# Walking the interface between a nanobody and an LCCL domain protein

The target was an LCCL domain-containing protein from Roseibacterium elongatum, possibly just one domain of it, and the binder was a 122-residue nanobody.

Target sequence: MLAVAGLAAPALADWTASPQSMGLAGQVGQGFPYQCPPTGAVSQVIWGSGHYTSDSAICPAAVHAGRIDVAPGGVVSVVVTGPQTAYGGISRFGVTSNAYGAWDQSYGFR

Starting nanobody: QVQLQESGGGLVQAGGSLRLSCAVSGSFFSIRYVGWYRQAPGKQREFVASITSGGSTYYRDSVKGRFTISRDNAKNTVYLQMNSLKPEDTAVYYCNAVTTDIYDPGVRGNYWGQGTQVTVSS

The two are predicted to dock like this:
């Protein structure tokens, strides 16, 4: 089947935001909802498992935590937490997280 | 190695406008986001605005509607248009770039400029 003029492949949704890029990383104990649009670009810019560094991309972390799937996306409840001395790297649900040592601010999902 | 050069600060009357620029240079990195922070004397550095590599923008509540962050990818430059300036906006403004290494995206970089002074007189 020939491509129709003016039809382009859908762009992947922007899944790069983190609590740190949103300016929310310092609000320990507060939760906020975040909407991950469908078919986002999954990346390896997350550190941790279950708890993530504050600069980890929310939506890839949400997939990694088992909260959403890439295709439909979804809304997650992000909870900012304090410093951790270590973050474990592991592959889950098609997303690979990186290990890291100490980081000043973290988050997880409610 | 990544270097950031801020420019565009100065003295302006309340209600006025300034445009800050942050030129990003260097090799072997991908930008995750560029942010602007500010610090007034005796206060902690605070988030002002950011723009992600995907184009999403975020603002502290007190500047929403007055400040606009934008990017010119051809010039590797991020701008902060500051309108309706108030004396409370007086601070040193810092550009921040958070990056990943192009060869290993698990390796991050966090870079800061030297700052540019913005002074808003009443």
């Amino acid at each position: 089947m020939l491509a129709v003029a003016g039809l382009a492949a859908p762009a992947l949704a922007d899944w790069t935001a983190s609590p740190q890029s949103m300016g929310l990383a310092g609000q320990v104990g507060q939760g906020f909802p975040y909407q991950c649009p469908p078919t986002g670009a999954v990346s390896q810019v997350i550190w941790g498992s279950g708890h993530y560094t504050s600069d980890s991309a929310i939506c890839p972390a949400a997939v990694h935590a088992g909260r959403i799937d890439v295709a439909p996306g979804g809304v997650v409840s992000v909870v900012v937490t304090g410093p951790q001395t270590a973050y474990g790297g592991i592959s889950r649900f098609g997303v690979t997280s990186n290990a890291y040592g100490a980081w000043d601010q973290s988050y997880g999902f409610r | 190695q990544v270097q950031l050069q801020e420019s565009g600060g100065g003295l302006v009357q309340a209600g006025g406008s300034l445009r800050l620029s942050c030129a990003v240079s260097g090799s072997f990195f991908s930008i995750r986001y560029v942010g602007w922070y500010r610090q007034a004397p005796g206060k902690q550095r605070e988030f002002v605005a950011s723009i992600t590599s995907g184009g999403s923008t975020y603002y502290r509540d007190s500047v929403k509607g007055r400040f606009t962050i934008s990017r010119d990818n051809a010039k590797n430059t991020v701008y902060l248009q500051m309108n309706s300036l108030k004396p409370e906006d007086t601070a040193v403004y810092y550009c921040n770039a958070v990056t990943t290494d192009i060869y290993d995206p698990g390796v991050r970089g966090n870079y800061w400029g030297q700052g540019t002074q913005v002074t808003v007189s009443s």

The site on the target combined a helical patch, including T16, Q20, S21 and M22, with loops carrying V45, W47, D55, Y100 and W103. Numbering runs sequentially along each chain, with no antibody scheme applied. All structures and binding outcomes here were computed, not measured. In each round, a script mutated the running best, initially the starting nanobody.

## CDR2 and its neighbours

Round 1 made three CDR2 mutations: S to T at position 53, G to E at 55 and Y to R at 58. S53 and G55 had grazed the target's T16 and D14 respectively, while Y58 lay against its A17 and M22. Predicted affinity stood far below that of the running best. The variant could not be placed reliably, and no single mutation could be blamed.

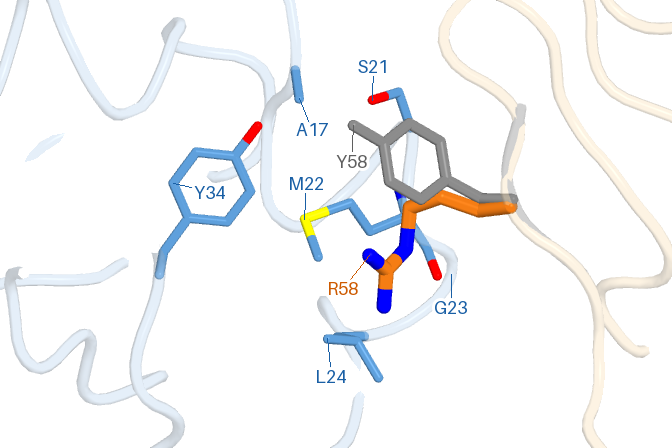
Y to R at position 58, overlaid on the earlier pose near target A17 and M22, with the old side chain gray, the new one orange and target residues blue. Only one of the repeated predictions is pictured each time, with dashes for its possible hydrogen bonds; only those that persist from model to model count as bonds in the text.

Round 2 changed R to N at position 32 (CDR1), G to A at 54 (CDR2) and T to Q at 100 (CDR3). R32 had touched the target's V45 and W47 and held its D55 by a salt bridge and a backbone hydrogen bond. G54 had brushed target D14 and T16, and T100 target V45. Affinity was expected to fall sharply. A54 and Q100 settled against D14 and V45, but N32 only skimmed target Q44. Losing the long, positive side chain was a plausible, though unisolated, cause.

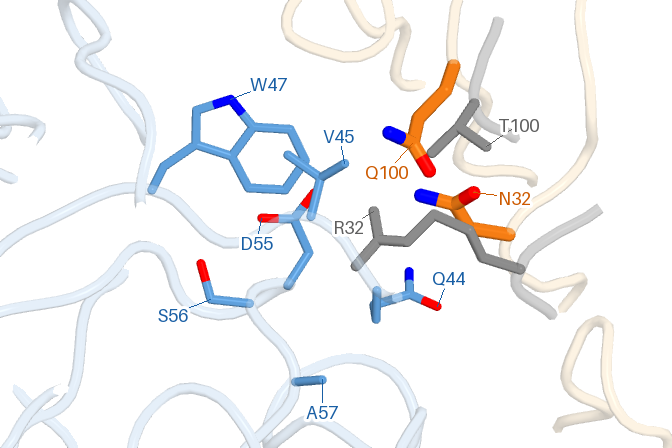
R to N at position 32 and T to Q at 100, near target Q44, V45, W47 and D55.

Round 3 changed only Y to R at position 58, replacing the ring that rested on target A17 and M22. The prediction was a large loss in affinity. No dependable pose emerged, suggesting that a charge suited this nonpolar spot poorly. This mutation alone could have accounted for round 1.

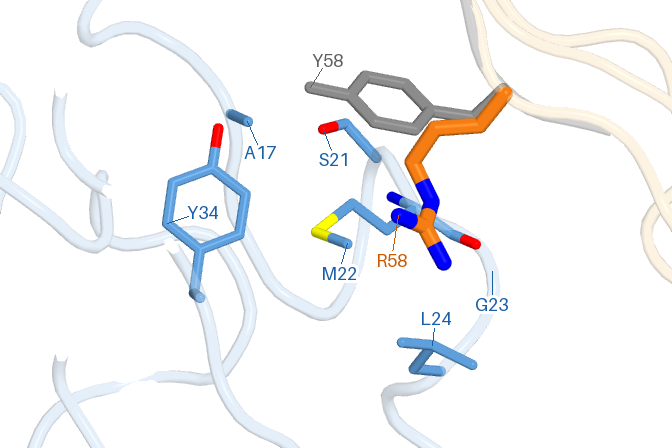
Y to R at position 58, overlaid on the earlier pose beside target A17, S21 and M22.

Round 4 changed Y to L at position 58, again replacing the ring on target A17 and M22. Modelled binding trailed that of the running best by a wide margin. The pose was again uncertain. Hydrophobicity alone seemed insufficient, so tyrosine's flat ring or hydroxyl probably mattered.

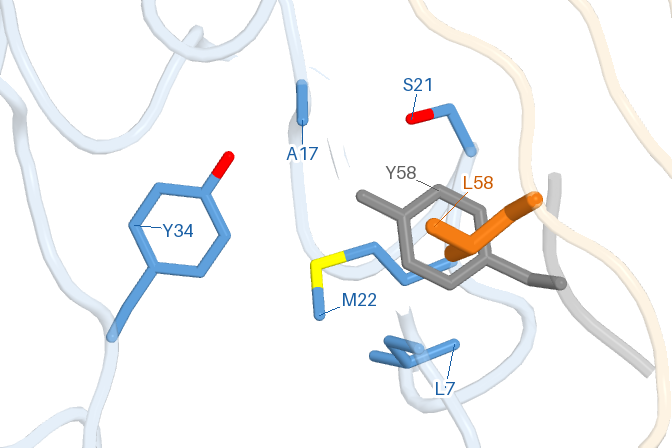
Y to L at position 58, near target A17, S21 and M22.

## Around the target's T16, Q20 and S21

Round 5 changed Y to Q at position 33 (CDR1), G to L at 54 and G to R at 106 (CDR3). Y33 had lain against target Q20 and S21, hydrogen-bonding to Q20. G54 had skimmed target D14 and T16, and G106's backbone had bonded to target W47. Predicted affinity stood below that of the running best. In a shifted pose, Q33 bonded to target S18, L54 met L12, A13 and T16, and R106 touched N98. These contacts apparently did not repay the lost bonds to Q20, W47 and D14.

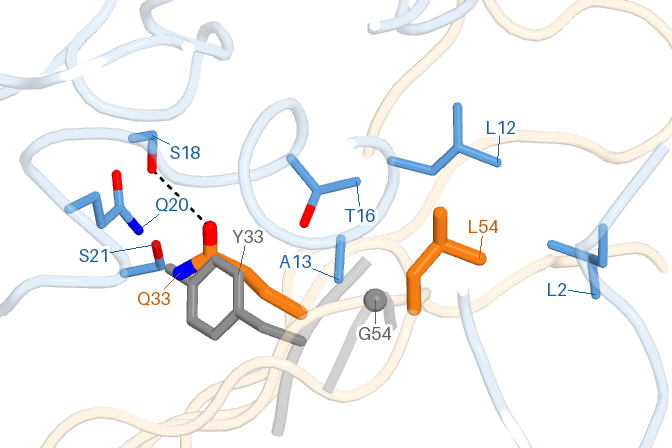
Y to Q at position 33 and G to L at 54, near target L12, T16, S18 and S21.

Round 6 changed Y to F at position 33 and T to H at 52 (CDR2). Y33 had hydrogen-bonded to target Q20, and T52 to target D14 and T16. Affinity was expected to stay about the same, so the running best remained. The pose moved, with F33 against target Q20, S21 and D55, and H52 against T16. The new packing may have offset the missing hydrogen bonds.

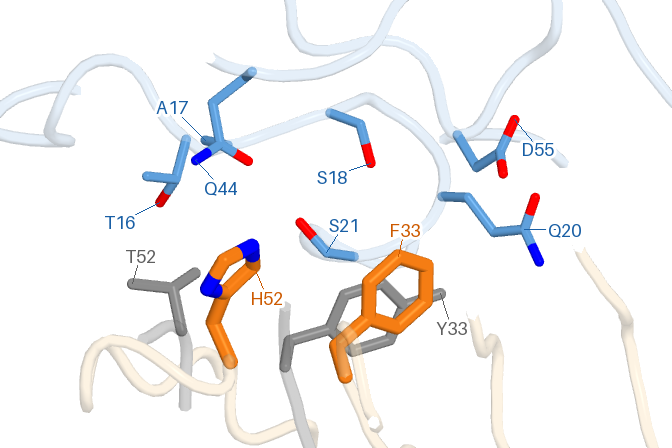
Y to F at position 33 and T to H at 52, near target T16, Q20, S21 and D55.

Round 7 changed V to T at position 98 and R to M at 108, both in CDR3. V98 had grazed target Q20, while R108 lay against target W47, Y100 and W103 and formed a salt bridge with D55. The computed result was a large loss in affinity, without a credible pose. A positive charge suits an acid surrounded by aromatic rings, making its removal the likelier culprit.

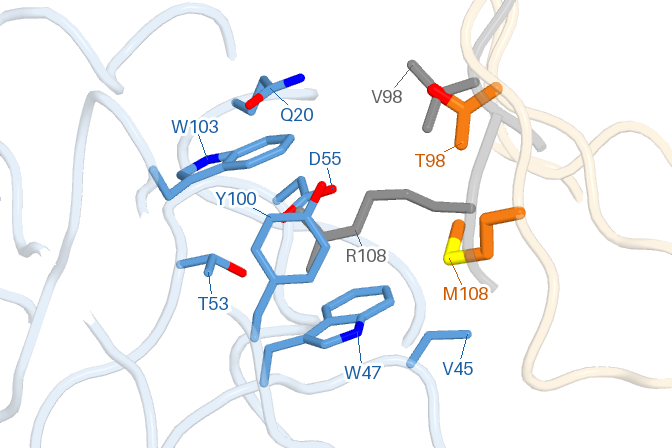
R to M at position 108 and V to T at 98, overlaid on the earlier pose near target Q20, W47, D55 and W103.

Round 8 changed Y to I at position 33, replacing the ring that met target Q20 and S21. Predicted binding surpassed that of the running best, and I33 was carried forward. The pose shifted, placing I33 against target S21 and D55. The binder's F47 and S50 closed onto S21 and its T52 onto T16, though the bonds to D14 disappeared. A compact nonpolar side chain apparently allowed closer seating.

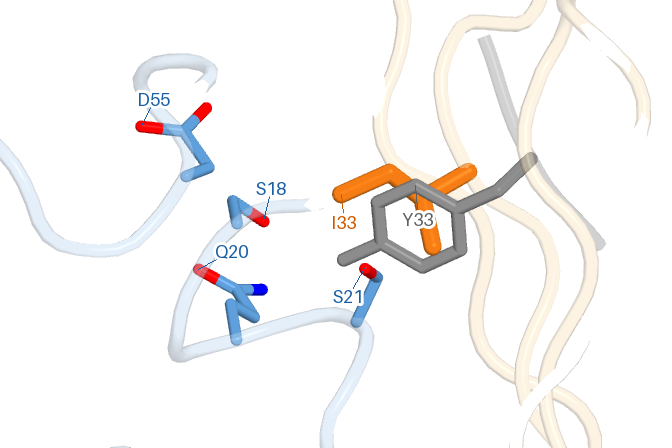
Y to I at position 33, near target Q20, S21 and D55.

Round 9 changed I to T at position 33, where isoleucine had touched target S21 and D55. Modelled affinity stood far below that of the running best. T33 kept S21 but no longer reached D55, and the binder's F47 left S21. Threonine branches like isoleucine but is smaller and polar, so nonpolar bulk probably counted.

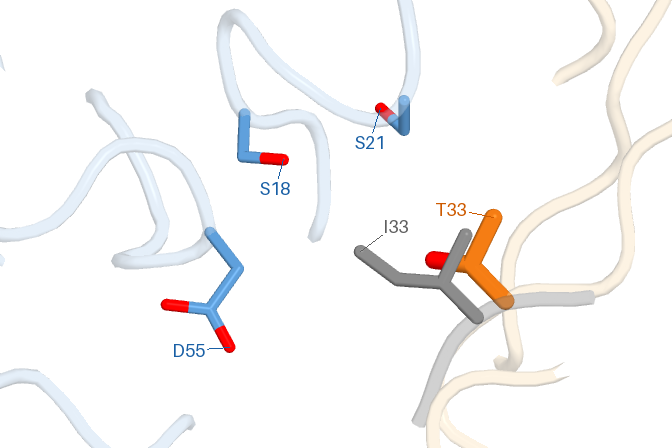
I to T at position 33, near target S18, S21 and D55.

Round 10 changed G to S at position 54, which had brushed target A13 and T16. Affinity was expected to hold roughly steady, and the mutation was not kept. S54 gained a hydrogen bond to T16 while the binder's T52 lost its own, which looked like an even exchange.

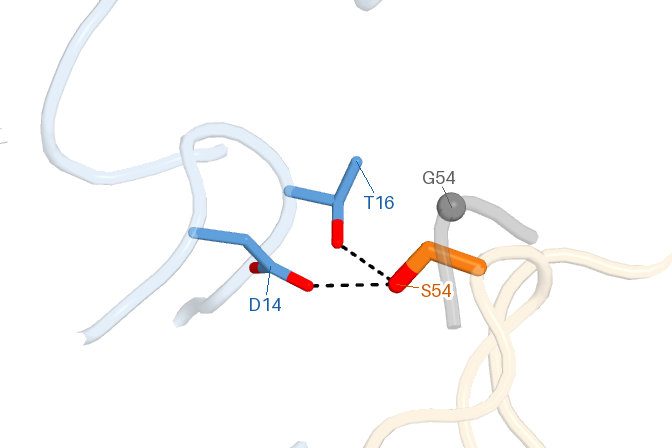
G to S at position 54, near target D14 and T16.

## Across both halves of the site

Round 11 changed I to M at position 33, G to A at 55 and R to L at 108. I33 had touched target S21 and D55, and G55 had skimmed target A13 and T16. R108 had sat among the target's aromatic rings, bonding to its T53 and D55. The prediction was a large loss in affinity, with no settled placement. As in round 7, the missing charge was a suspect, but was not tested alone.

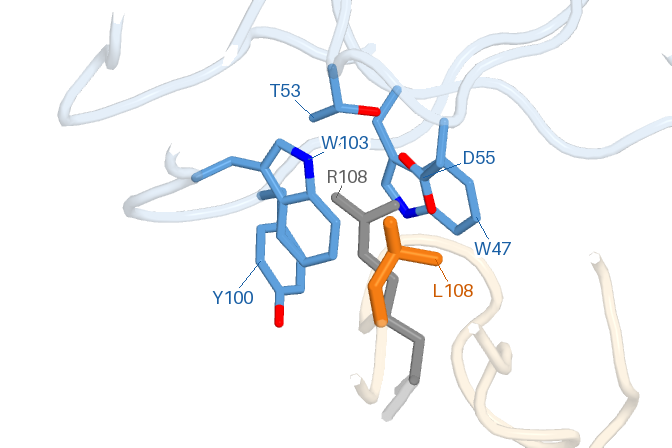
R to L at position 108, overlaid on the earlier pose near target W47, T53, D55, Y100 and W103.

Round 12 changed T to Y at position 52, Y to F at 58 and P to M at 105 (CDR3). T52 had bonded to target T16. Y58 had touched target A17, S21 and M22 and bonded to Y34, while P105 met target V45 and bonded to W47 through its backbone. Computed binding fell far behind that of the running best. With no trustworthy pose, crowding at 52, the lost hydroxyl at 58 and a loosened CDR3 all remained possible causes.

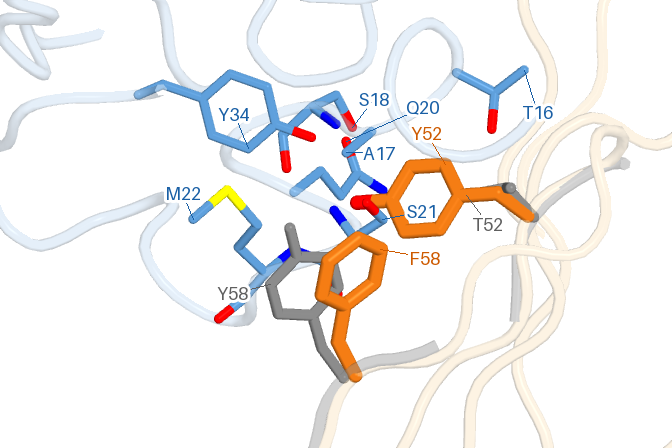
T to Y at position 52 and Y to F at 58, overlaid on the earlier pose near target T16, M22 and Y34.

Round 13 changed S to K at position 50 (CDR2), S to V at 56 (CDR2) and V to E at 98. S50 had bonded to the backbone of target S21, S56 had touched target A13, and V98 target D55. Predicted affinity stood far below that of the running best, and the pose was unresolved. Lysine may have crowded S21, or glutamate may have repelled D55.

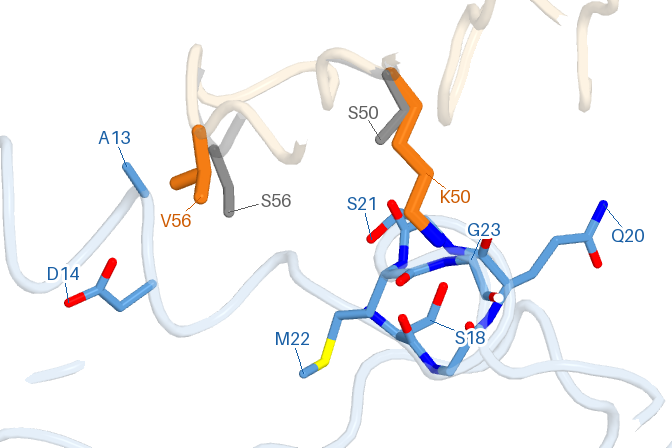
S to V at position 56 and S to K at 50, overlaid on the earlier pose near target A13 and S21.

Round 14 changed R to K at position 32 and S to G at 56. R32 had touched target W47, bonded to the V45 and D55 backbones and formed a salt bridge with D55. S56 had rested on target A13. Affinity was expected to increase, and both mutations were carried forward. K32 lacked the salt bridge but kept the backbone bonds and added a bond to target Q44, while G56 made only glancing contact. Lysine may have fitted these loops better, though either mutation could have helped.

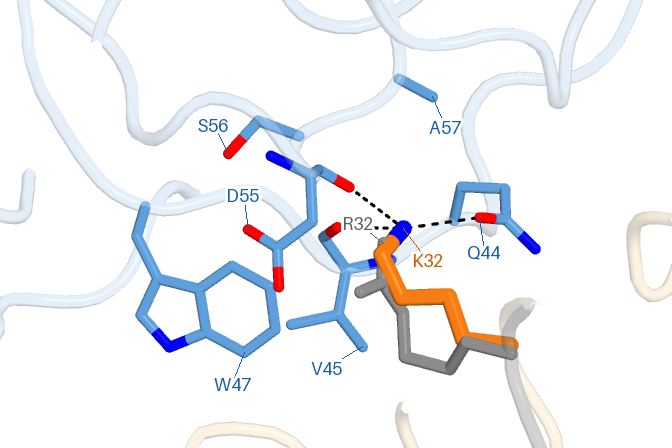
R to K at position 32, near target Q44, V45, W47 and D55.

Round 15 changed N to E at position 96, a CDR3 residue that had only grazed target Q20. The modelled result was a large loss in affinity, with no reliable pose. So faint a contact did not explain this outcome.

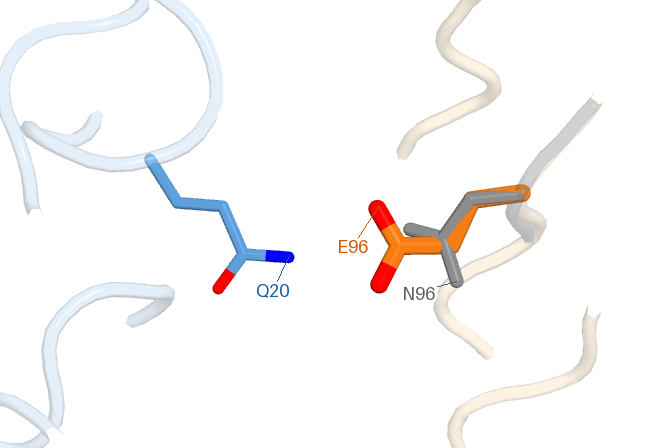
N to E at position 96, overlaid on the earlier pose near target Q20.

Round 16 changed I to L at position 33, S to H at 50 and G to K at 106. I33 had touched target Q20, S21 and D55, S50 had bonded to the S21 backbone, and G106's backbone to target W47. Predicted binding lagged far behind that of the running best, and placement was uncertain. Larger residues at 50 or 106 may have obstructed close contacts, so leucine could not be judged separately.

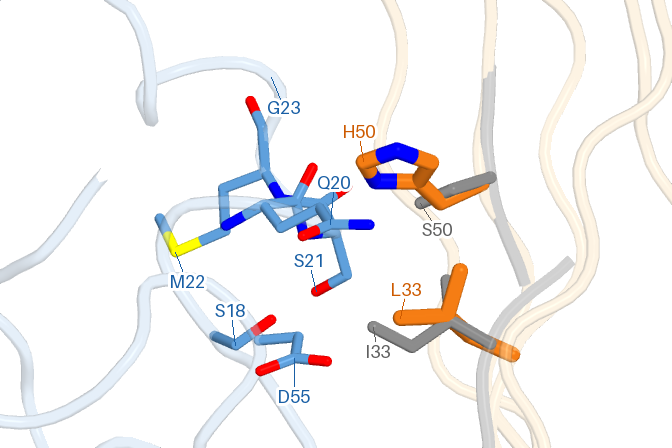
I to L at position 33 and S to H at 50, overlaid on the earlier pose near target Q20, S21 and D55.

## CDR3 and the target's aromatic loops

Round 17 changed I to F at position 33, T to V at 99 (CDR3) and R to K at 108. I33 had touched target Q20, S21 and D55, while T99 had no lasting contact. R108 had lain against target W47, Y100 and W103, bonding to T53 and D55. Computed affinity stood above that of the running best, and all three mutations were kept. F33 met the same partners, V99 made no persistent contact, and K108 retained the rings, hydrogen bond and salt bridge. K108 and the binder's V98 also pressed against D55. A closer fit there may have helped, but credit could not be divided.

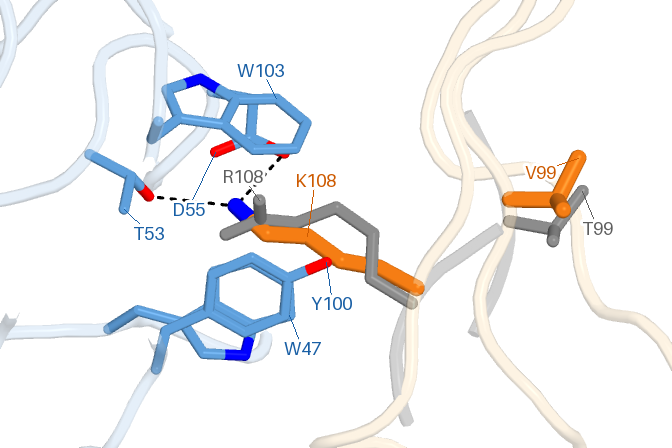
R to K at position 108 and T to V at 99, with target W47, T53, D55, Y100 and W103.

Round 18 changed S to Y at position 53 and P to W at 105. S53 had bonded to target Q44, and P105 had brushed target V45 and W47. Affinity was expected to drop steeply, and no convincing pose appeared. Either bulky ring may have lacked room.

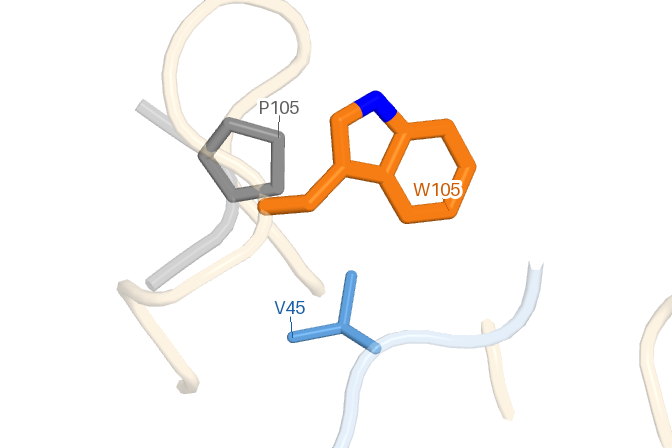
P to W at position 105, overlaid on the earlier pose near target V45.

Round 19 changed K to Y at position 108, where lysine had lain among target W47, Y100 and W103, bonding to T53 and D55. The prediction was a large loss in affinity, without a dependable pose. This lone mutation suggested that a ring could not replace the flexible, positively charged side chain.

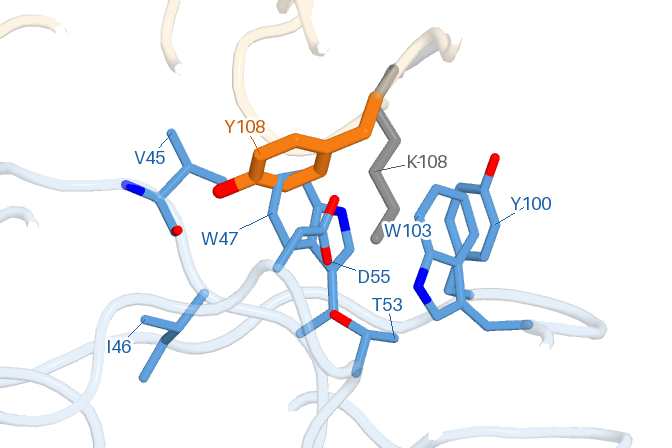
K to Y at position 108, overlaid on the earlier pose near target W47, T53, D55, Y100 and W103.

## What the target wants from a binder

The overall best came from round 17 and differed from the start by K32, F33, G56, V99 and K108. Its interface was modelled with confidence, and its predicted binding was far better than the starting nanobody's.

Final nanobody: QVQLQESGGGLVQAGGSLRLSCAVSGSFFSIKFVGWYRQAPGKQREFVASITSGGGTYYRDSVKGRFTISRDNAKNTVYLQMNSLKPEDTAVYYCNAVVTDIYDPGVKGNYWGQGTQVTVSS

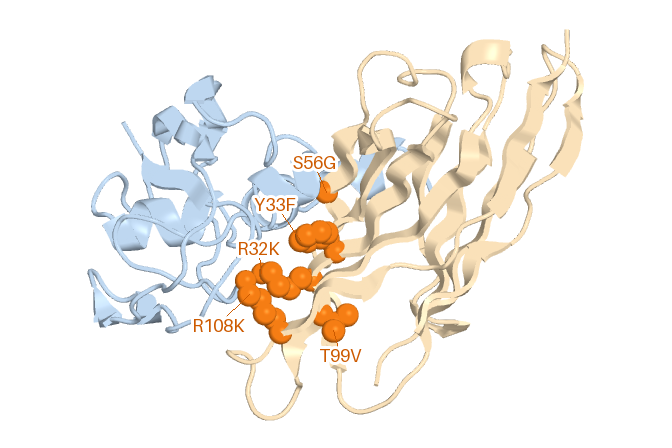
The final complex, with the target pale blue, the binder pale orange and side chains differing from the start as orange spheres.

The predictions favored lysine or arginine at binder position 108, paired with target D55 beside W47, Y100 and W103. They also favored a long, positive side chain at 32, near target V45 and W47. Position 33 did best with nonpolar isoleucine or phenylalanine against target S21 and D55, and position 58 with tyrosine against target M22. The binder's F47 covered target S21 to G23, while its small S50, T52, S53 and G106 supplied hydrogen bonds.

The predictions argued against tyrosine at 108, arginine or leucine at 58, threonine at 33 and glutamate at 96. Less certainly, since these came only in combinations, they discouraged other neutral residues at 108, asparagine at 32, and larger side chains at 50, 53, 105 and 106.